Q: The target is the nickel-type superoxide dismutase maturation protease of a Chloroflexota bacterium, possibly just one domain of it: MPGRRWRFAAFPMRIHGSSMLPLLPEGALVLAVPVSARTVLRVGDVVAARRPDRPQVELIKRISEIRAPGTYYLLGDNPLESTDSRHFGVVTQEHMTARVRWRYWPFPPRALS

The starting nanobody, numbered sequentially along the chain, is: QVQLVESGGGLVQAGGSLRLSCAASGRTDGILYMGWFRQAPGKERDIVAAINIANGSTYYADSVKGRFTISRDNAKNTVYLQMNSLKPEDTAVYYCNAYTLNVYTGTPSESWGQGTQVTVSS

The two are predicted to dock like this:
Amino acid sequence: MPGRRWRFAAFPMRIHGSSMLPLLPEGALVLAVPVSARTVLRVGDVVAARRPDRPQVELIKRISEIRAPGTYYLLGDNPLESTDSRHFGVVTQEHMTARVRWRYWPFPPRALS
Amino acid sequence: QVQLVESGGGLVQAGGSLRLSCAASGRTDGILYMGWFRQAPGKERDIVAAINIANGSTYYADSVKGRFTISRDNAKNTVYLQMNSLKPEDTAVYYCNAYTLNVYTGTPSESWGQGTQVTVSS
Repeated sequence: MPGRRWRFAAFPMRIHGSSMLPLLPEGALVLAVPVSARTVLRVGDVVAARRPDRPQVELIKRISEIRAPGTYYLLGDNPLESTDSRHFGVVTQEHMTARVRWRYWPFPPRALS
Repeated sequence: QVQLVESGGGLVQAGGSLRLSCAASGRTDGILYMGWFRQAPGKERDIVAAINIANGSTYYADSVKGRFTISRDNAKNTVYLQMNSLKPEDTAVYYCNAYTLNVYTGTPSESWGQGTQVTVSS
């Protein structure tokens, strides 16, 4: 059952892979906030999303374009090491799981968007 | 919600050593990292060292690499700064810092100690 969202508190996540270099190297520690149907996402936001053609795969990418309402073109910050919307196309809101808000490791901490 | 108490500051001759301690109390389960900053008279407060509480990874400012070591004792919620080969340029008030997750707001927050004076004479 859906519970109350009073727990919109950020959750820690560990970054895997190199697609978001240089900002998010392998093993980076971040705080993310769950995405709901009401969450407004903007160009430049870093998101966790399910890959539309392989929904069991979750990936971390940056929104580079909003191509239609609720329809996002995702790119890794490191294009040579990223499988992203260049490969699987746009991602819709229902595949978005979290907005990655802060990196707290490696030091120094940074707000991501 | 987190209280930090520093100790170990003092006066020391150049080339000497000091060990700072910072004990954390209160809601310590949300601490993500702890660190040390310092502020010399007329200067900005600068990072010295930080340690990730969960995995022990460390960060050092270039000016202290090889001379200072940050460590932790998770059972005591305490971090230490071992300061060796001290220089007059290390003279400052040293502040303990904790970076915490506020579970109600979803934002990170910082806690600071009162500061401890370190004075390195030549």

A: Every structure and binding outcome here is computed, and none is measured.

Q: Is a gain, a loss or no change predicted from T to G at position 107?

A: A gain, so this becomes the running best. In the binder's CDR3, T107 rests against target W102, whereas glycine only brushes W102 and A10. However, binder G106 gains a backbone-to-backbone hydrogen bond with target A10. Glycine's flexibility may let the loop reach it.

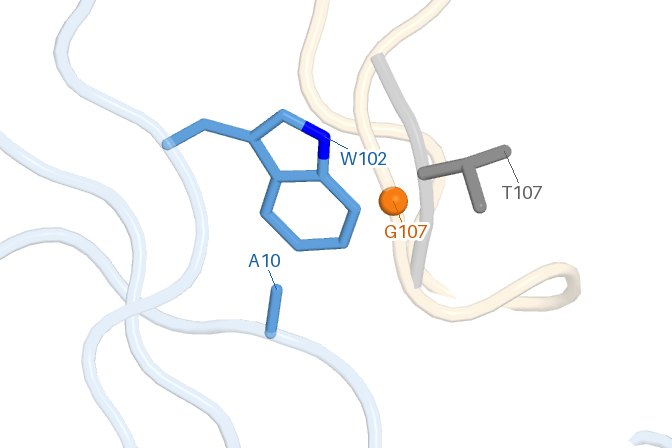
T to G at position 107 near target A10 and W102, with the old side chain gray, the new orange and target residues blue. Each close-up shows one of several predicted models, with close polar atoms joined by dashes; the text counts only contacts that most of the models share.

Q: How is recognition expected to respond to Y to W at position 59, G to I at position 106 and P to L at position 108?

A: Predicted recognition suffers badly, and no reliable pose emerges. The binder gives up Y59 in CDR2, which lies against target F107, the glycine bonded to target A10, and P108, which meets target L31 and W102. Larger side chains may not fit, but the blame cannot be divided.

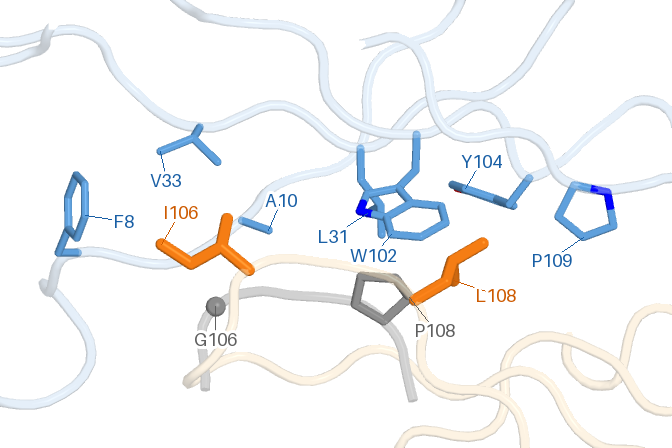
G to I at position 106 and P to L at position 108, near target A10, L31 and W102.

Q: Does T to S at position 105 reduce predicted affinity?

A: Yes, sharply, leaving no dependable pose. Binder T105, in CDR3, has no stable contact with the target, so the contacts do not explain this.

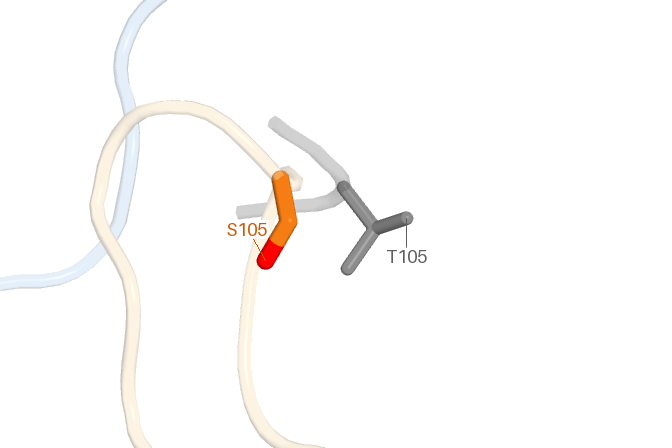
T to S at position 105, overlaid on the earlier pose, with no target residue close enough to draw.

Q: Is predicted binding better, worse or the same with I to P at position 51, Y to S at position 59 and G to S at position 106?

A: Much worse, with no convincing placement. Binder I51 only grazes target W105, but proline could distort its CDR2 strand. The serines remove the ring against target F107 and the flexible glycine beside target A10. Any of these could be responsible.

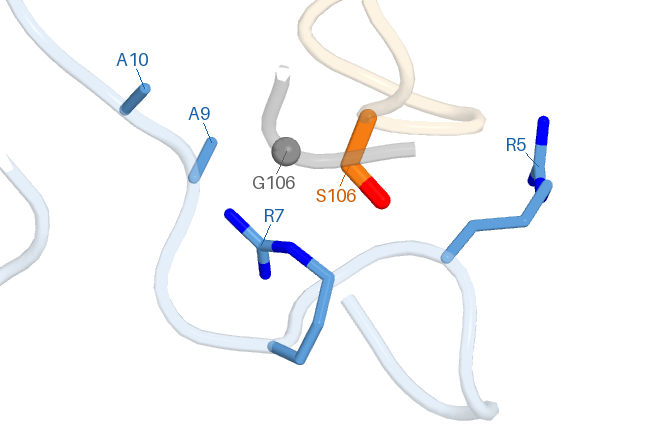
G to S at position 106, overlaid on the earlier pose near target A9 and A10.

Q: Take L to K at position 32, N to R at position 52 and Y to I at position 99. Are they together modelled as affinity-enhancing, affinity-reducing or neutral?

A: Strongly affinity-reducing in the model, and the pose changes. In the binder's CDR1, L32 sits against target L31 and Y104, while lysine finds no lasting partner. Binder residue 52 moves from target W105 to F107, and residue 99 keeps target Y104 but loses P109. Two positive charges plausibly suit this hydrophobic surface poorly.

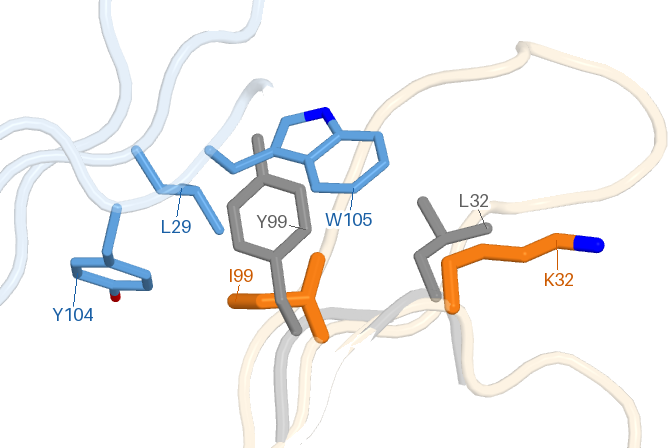
Y to I at position 99 and L to K at position 32, near target L29, Y104 and W105, with the old binder overlaid on the new pose.

Q: If Y to V at position 59 were the only difference from the running best, would predicted binding stay the same?

A: No, it would fall steeply, and the pose becomes uncertain. This isolates binder Y59: valine is hydrophobic, but probably too short to replace a ring against target F107.

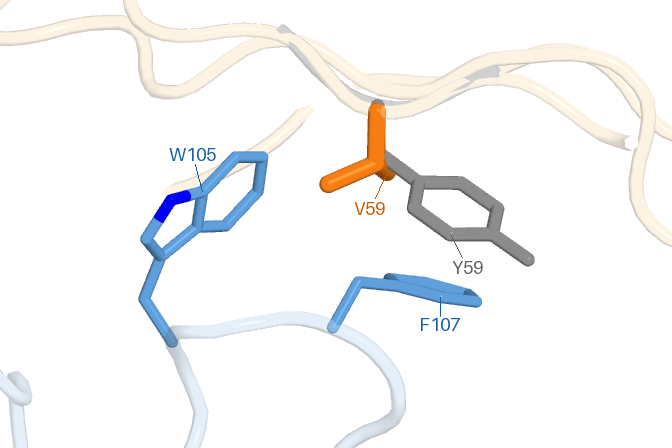
Y to V at position 59, overlaid on the earlier pose near target W105 and F107.

Q: Gain, loss or no change from Y to W at position 104?

A: A large predicted loss, without a trustworthy pose. Binder Y104, in CDR3, only skims target R7, so lost contact explains little. The larger ring may be hard to accommodate.

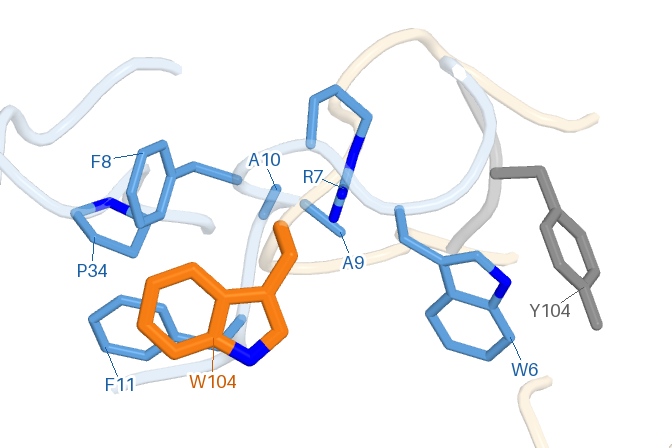
Y to W at position 104, overlaid on the earlier pose near target W6, R7 and F8.

Q: What happens to recognition with L to Y at position 32, Y to V at position 33 and L to N at position 101?

A: It is predicted to suffer greatly, and no pose is well supported. Binder Y33 spans target Y104, W105, F107 and P109, while both leucines touch target L31. Disturbing so much hydrophobic packing at once probably costs too much.

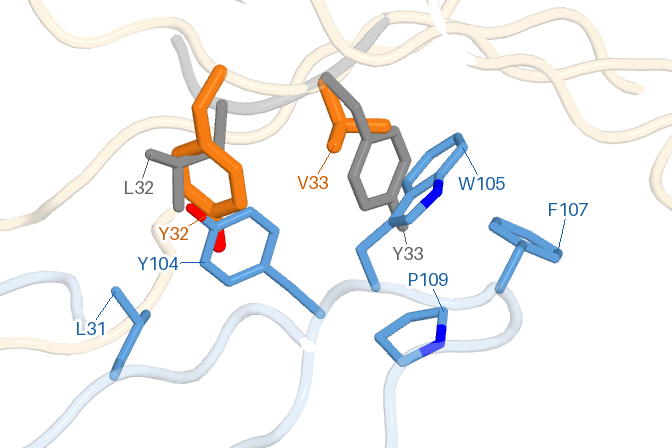
Y to V at position 33 and L to Y at position 32, overlaid on the earlier pose near target L31, Y104, W105 and F107.

Q: Does L to W at position 32 lower the expected affinity?

A: Yes, the predicted drop is large, with no reliable pose. Tryptophan is hydrophobic too, so binder L32 seems to matter for how it fits against target L31 and Y104.

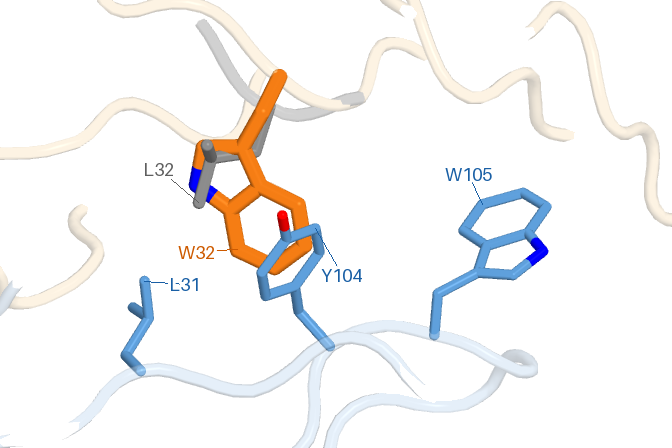
L to W at position 32, overlaid on the earlier pose near target L31, Y104 and W105.

Q: Is the variant with Y to N at position 33, T to P at position 58 and G to S at position 107 better, worse or the same?

A: Better in predicted binding, and all three carry forward into the running best. Binder N33 gives up tyrosine's contacts with target F107 and P109, keeps W105, and hydrogen-bonds to the backbone of target Y104. Binder residues 58 and 107 still just brush target W105 and W102 respectively, and G106 loses its bond to target A10. The new hydrogen bond is a plausible cause, but no substitution is isolated.

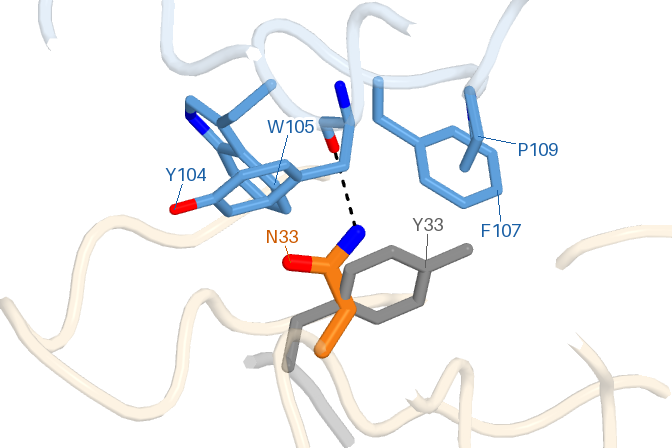
Y to N at position 33, near target Y104, W105, F107 and P109.

Q: How would you classify L to D at position 32, N to A at position 52 and P to V at position 108?

A: Strongly affinity-reducing by prediction, with no credible pose. Aspartate brings charge to the leucine's hydrophobic site, alanine shortens the binder's reach toward target W105, and valine replaces the rigid proline against target W102. Each could contribute.

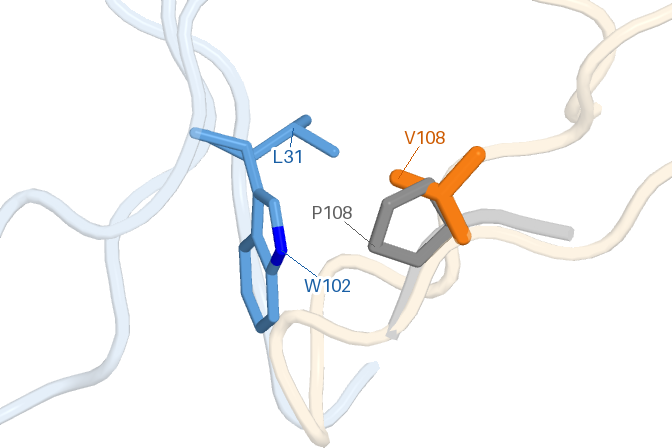
P to V at position 108, overlaid on the earlier pose near target L31 and W102.

Q: With only P to V at position 58, Y to W at position 99 and S to N at position 107, would binding hold steady?

A: Yes, it is predicted to stay about the same, and the running best is kept. Binder W99 adds target L31 and W102 to tyrosine's partners, Y104 and P109. Binder N107 and the G106 backbone hydrogen-bond to target R101, while V58 still grazes target W105. The added contacts bring no clear net benefit.

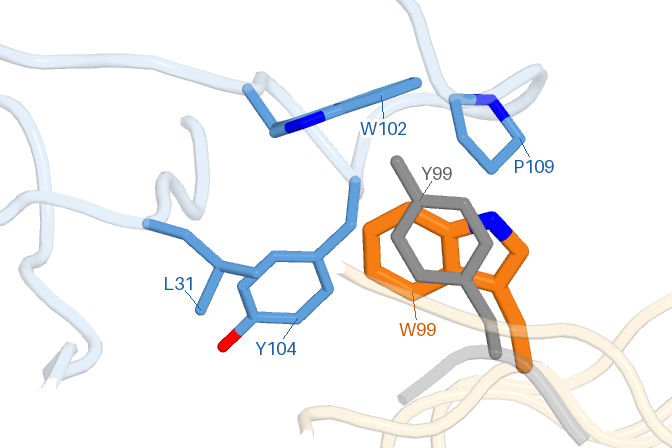
Y to W at position 99, near target L31, W102, Y104 and P109.

Q: Gain, loss or no change from Y to F at position 59, L to Q at position 101 and V to S at position 103?

A: A large predicted loss, in a different pose. Binder residue 59 leaves target W105 and F107 for P109. Binder L101 and V103 lie against target L31 and F8 respectively, but their polar replacements hold no steady contact. Lost hydrophobic packing may be the cause, though tyrosine's hydroxyl could also matter.

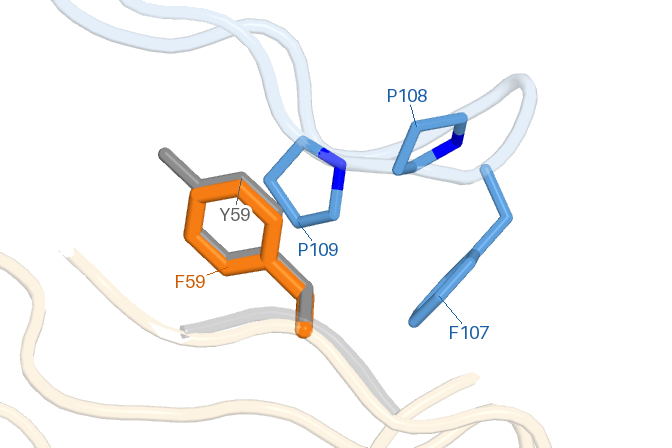
Y to F at position 59, near target F107, P108 and P109, with the old binder overlaid on the new pose.

Q: How does L to A at position 32 affect recognition?

A: Predicted recognition suffers severely, and the binder cannot be placed with confidence. Alanine probably leaves a gap against target L31 and Y104. Since tryptophan also fares poorly, the site appears to need leucine's size and shape.

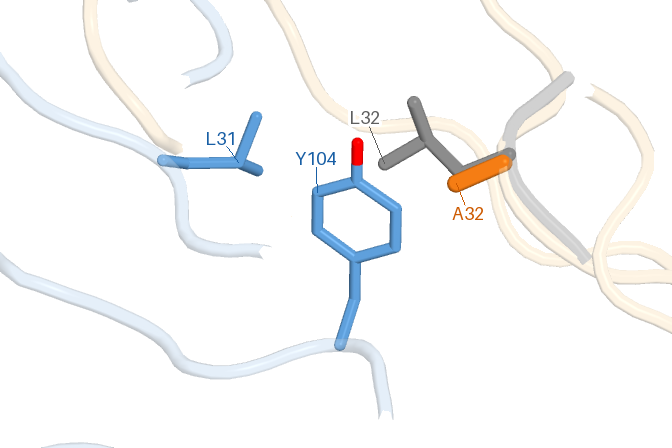
L to A at position 32, overlaid on the earlier pose near target L31 and Y104.

Q: Does Y to D at position 104 reduce affinity?

A: No, it raises predicted affinity and joins the running best. Binder Y104, by now resting on target W6, gives way to an aspartate that forms a salt bridge with target R5. Binder L101 picks up W6, and G106 regains its backbone bond to target A10. A small acid seems to suit this arginine-rich stretch better than either ring.

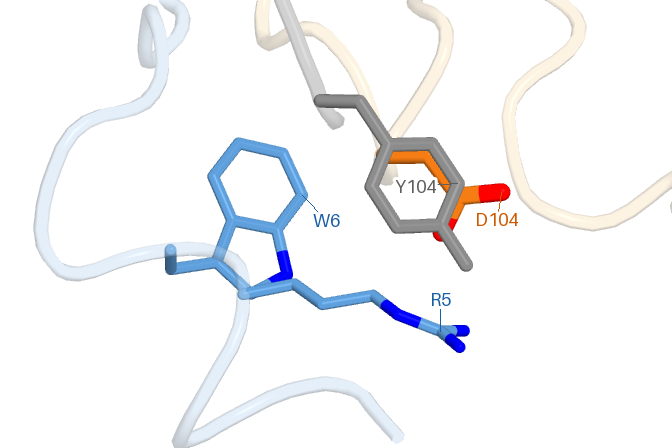
Y to D at position 104, near target R5 and W6.

Q: Better, worse or the same with L to I at position 32, Y to H at position 99 and L to N at position 101?

A: Far worse in predicted binding, and the pose shifts. Binder I32 loses target L31 and Y104, only brushing L29 and W105. Binder H99 keeps target Y104 but not P109, and N101 loses leucine's hold on target W6, A10 and L31. The hydrophobic cluster seems to come apart, with no single culprit identifiable.

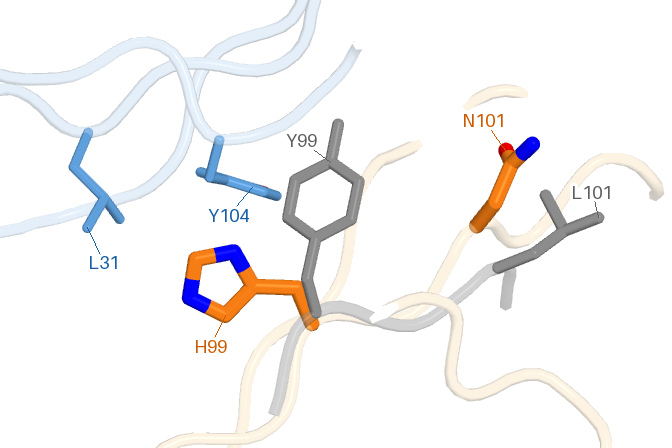
Y to H at position 99 and L to N at position 101, near target L31 and Y104, with the old binder overlaid on the new pose.

Q: Are I to T at position 51, Y to I at position 59 and G to L at position 106 together enhancing, reducing or neutral?

A: They greatly reduce predicted affinity, leaving no dependable pose. Binder I51 makes only slight contact with target W105. Losing the Y59 ring against target W105 and F107 may be enough, as with valine, and leucine could also crowd the backbone bond to target A10.

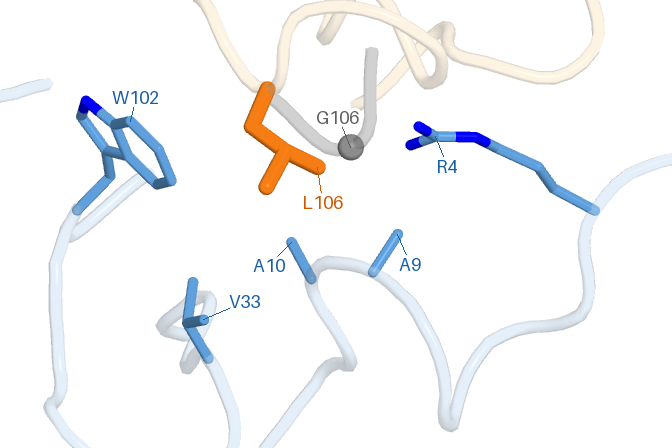
G to L at position 106, near target A9, A10 and W102.

Q: Would binding stay the same with N to Y at position 33, I to V at position 51 and V to L at position 103?

A: No, it is predicted to fall sharply. Binder Y33 again covers target Y104, W105, F107 and P109, but the hydrogen bond to the Y104 backbone goes. Binder V51 still grazes target W105, while residues 103 and 101 both lose target W6. Either loss might outweigh the wider aromatic contact.

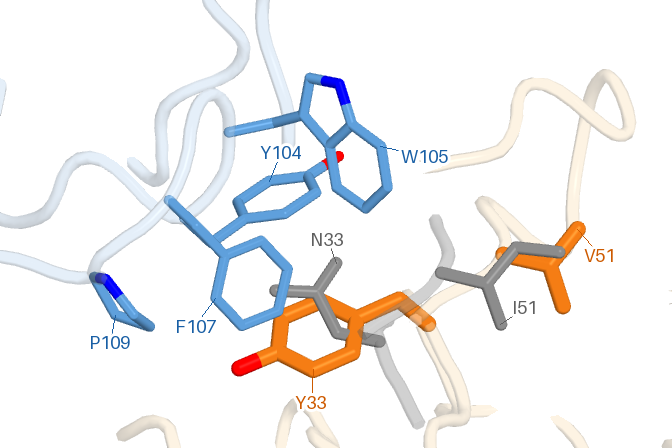
N to Y at position 33 and I to V at position 51, near target Y104, W105, F107 and P109.

Q: Which design is best overall?

A: The one carrying N33, P58, D104 and S107. It is predicted to bind far better than the start, with a confidently modelled interface, although binder R27 lies near the like charge of target R5.

Its sequence is: QVQLVESGGGLVQAGGSLRLSCAASGRTDGILNMGWFRQAPGKERDIVAAINIANGSPYYADSVKGRFTISRDNAKNTVYLQMNSLKPEDTAVYYCNAYTLNVDTGSPSESWGQGTQVTVSS

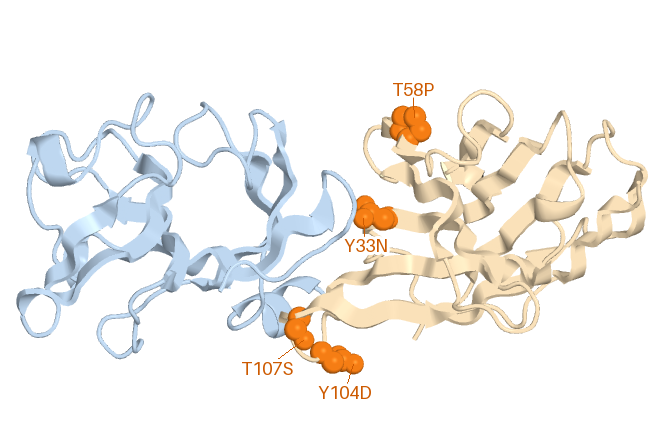
The final complex, with the target pale blue, the binder pale orange and side chains that differ from the start as orange spheres.

Q: What does this target want from a binder?

A: The predictions favor closely fitted hydrophobic packing with a few well-placed polar bonds. Single substitutions give the firmest support: leucine at binder position 32 against target L31 and Y104, tyrosine at 59 against target W105 and F107, aspartate at 104 beside target R5, and, for unclear reasons, threonine at 105.

Combined changes suggest keeping asparagine at binder position 33 for the target Y104 backbone, a large aromatic at 99, L101 and V103 against target W6, glycine at 106 beside target A10, and proline at 108 against target L31 and W102.

The predictions disfavor resizing binder L32, removing the ring at 59, enlarging 104, and putting charged or polar side chains in place of the packing leucines. They also give no reason to add contacts for their own sake.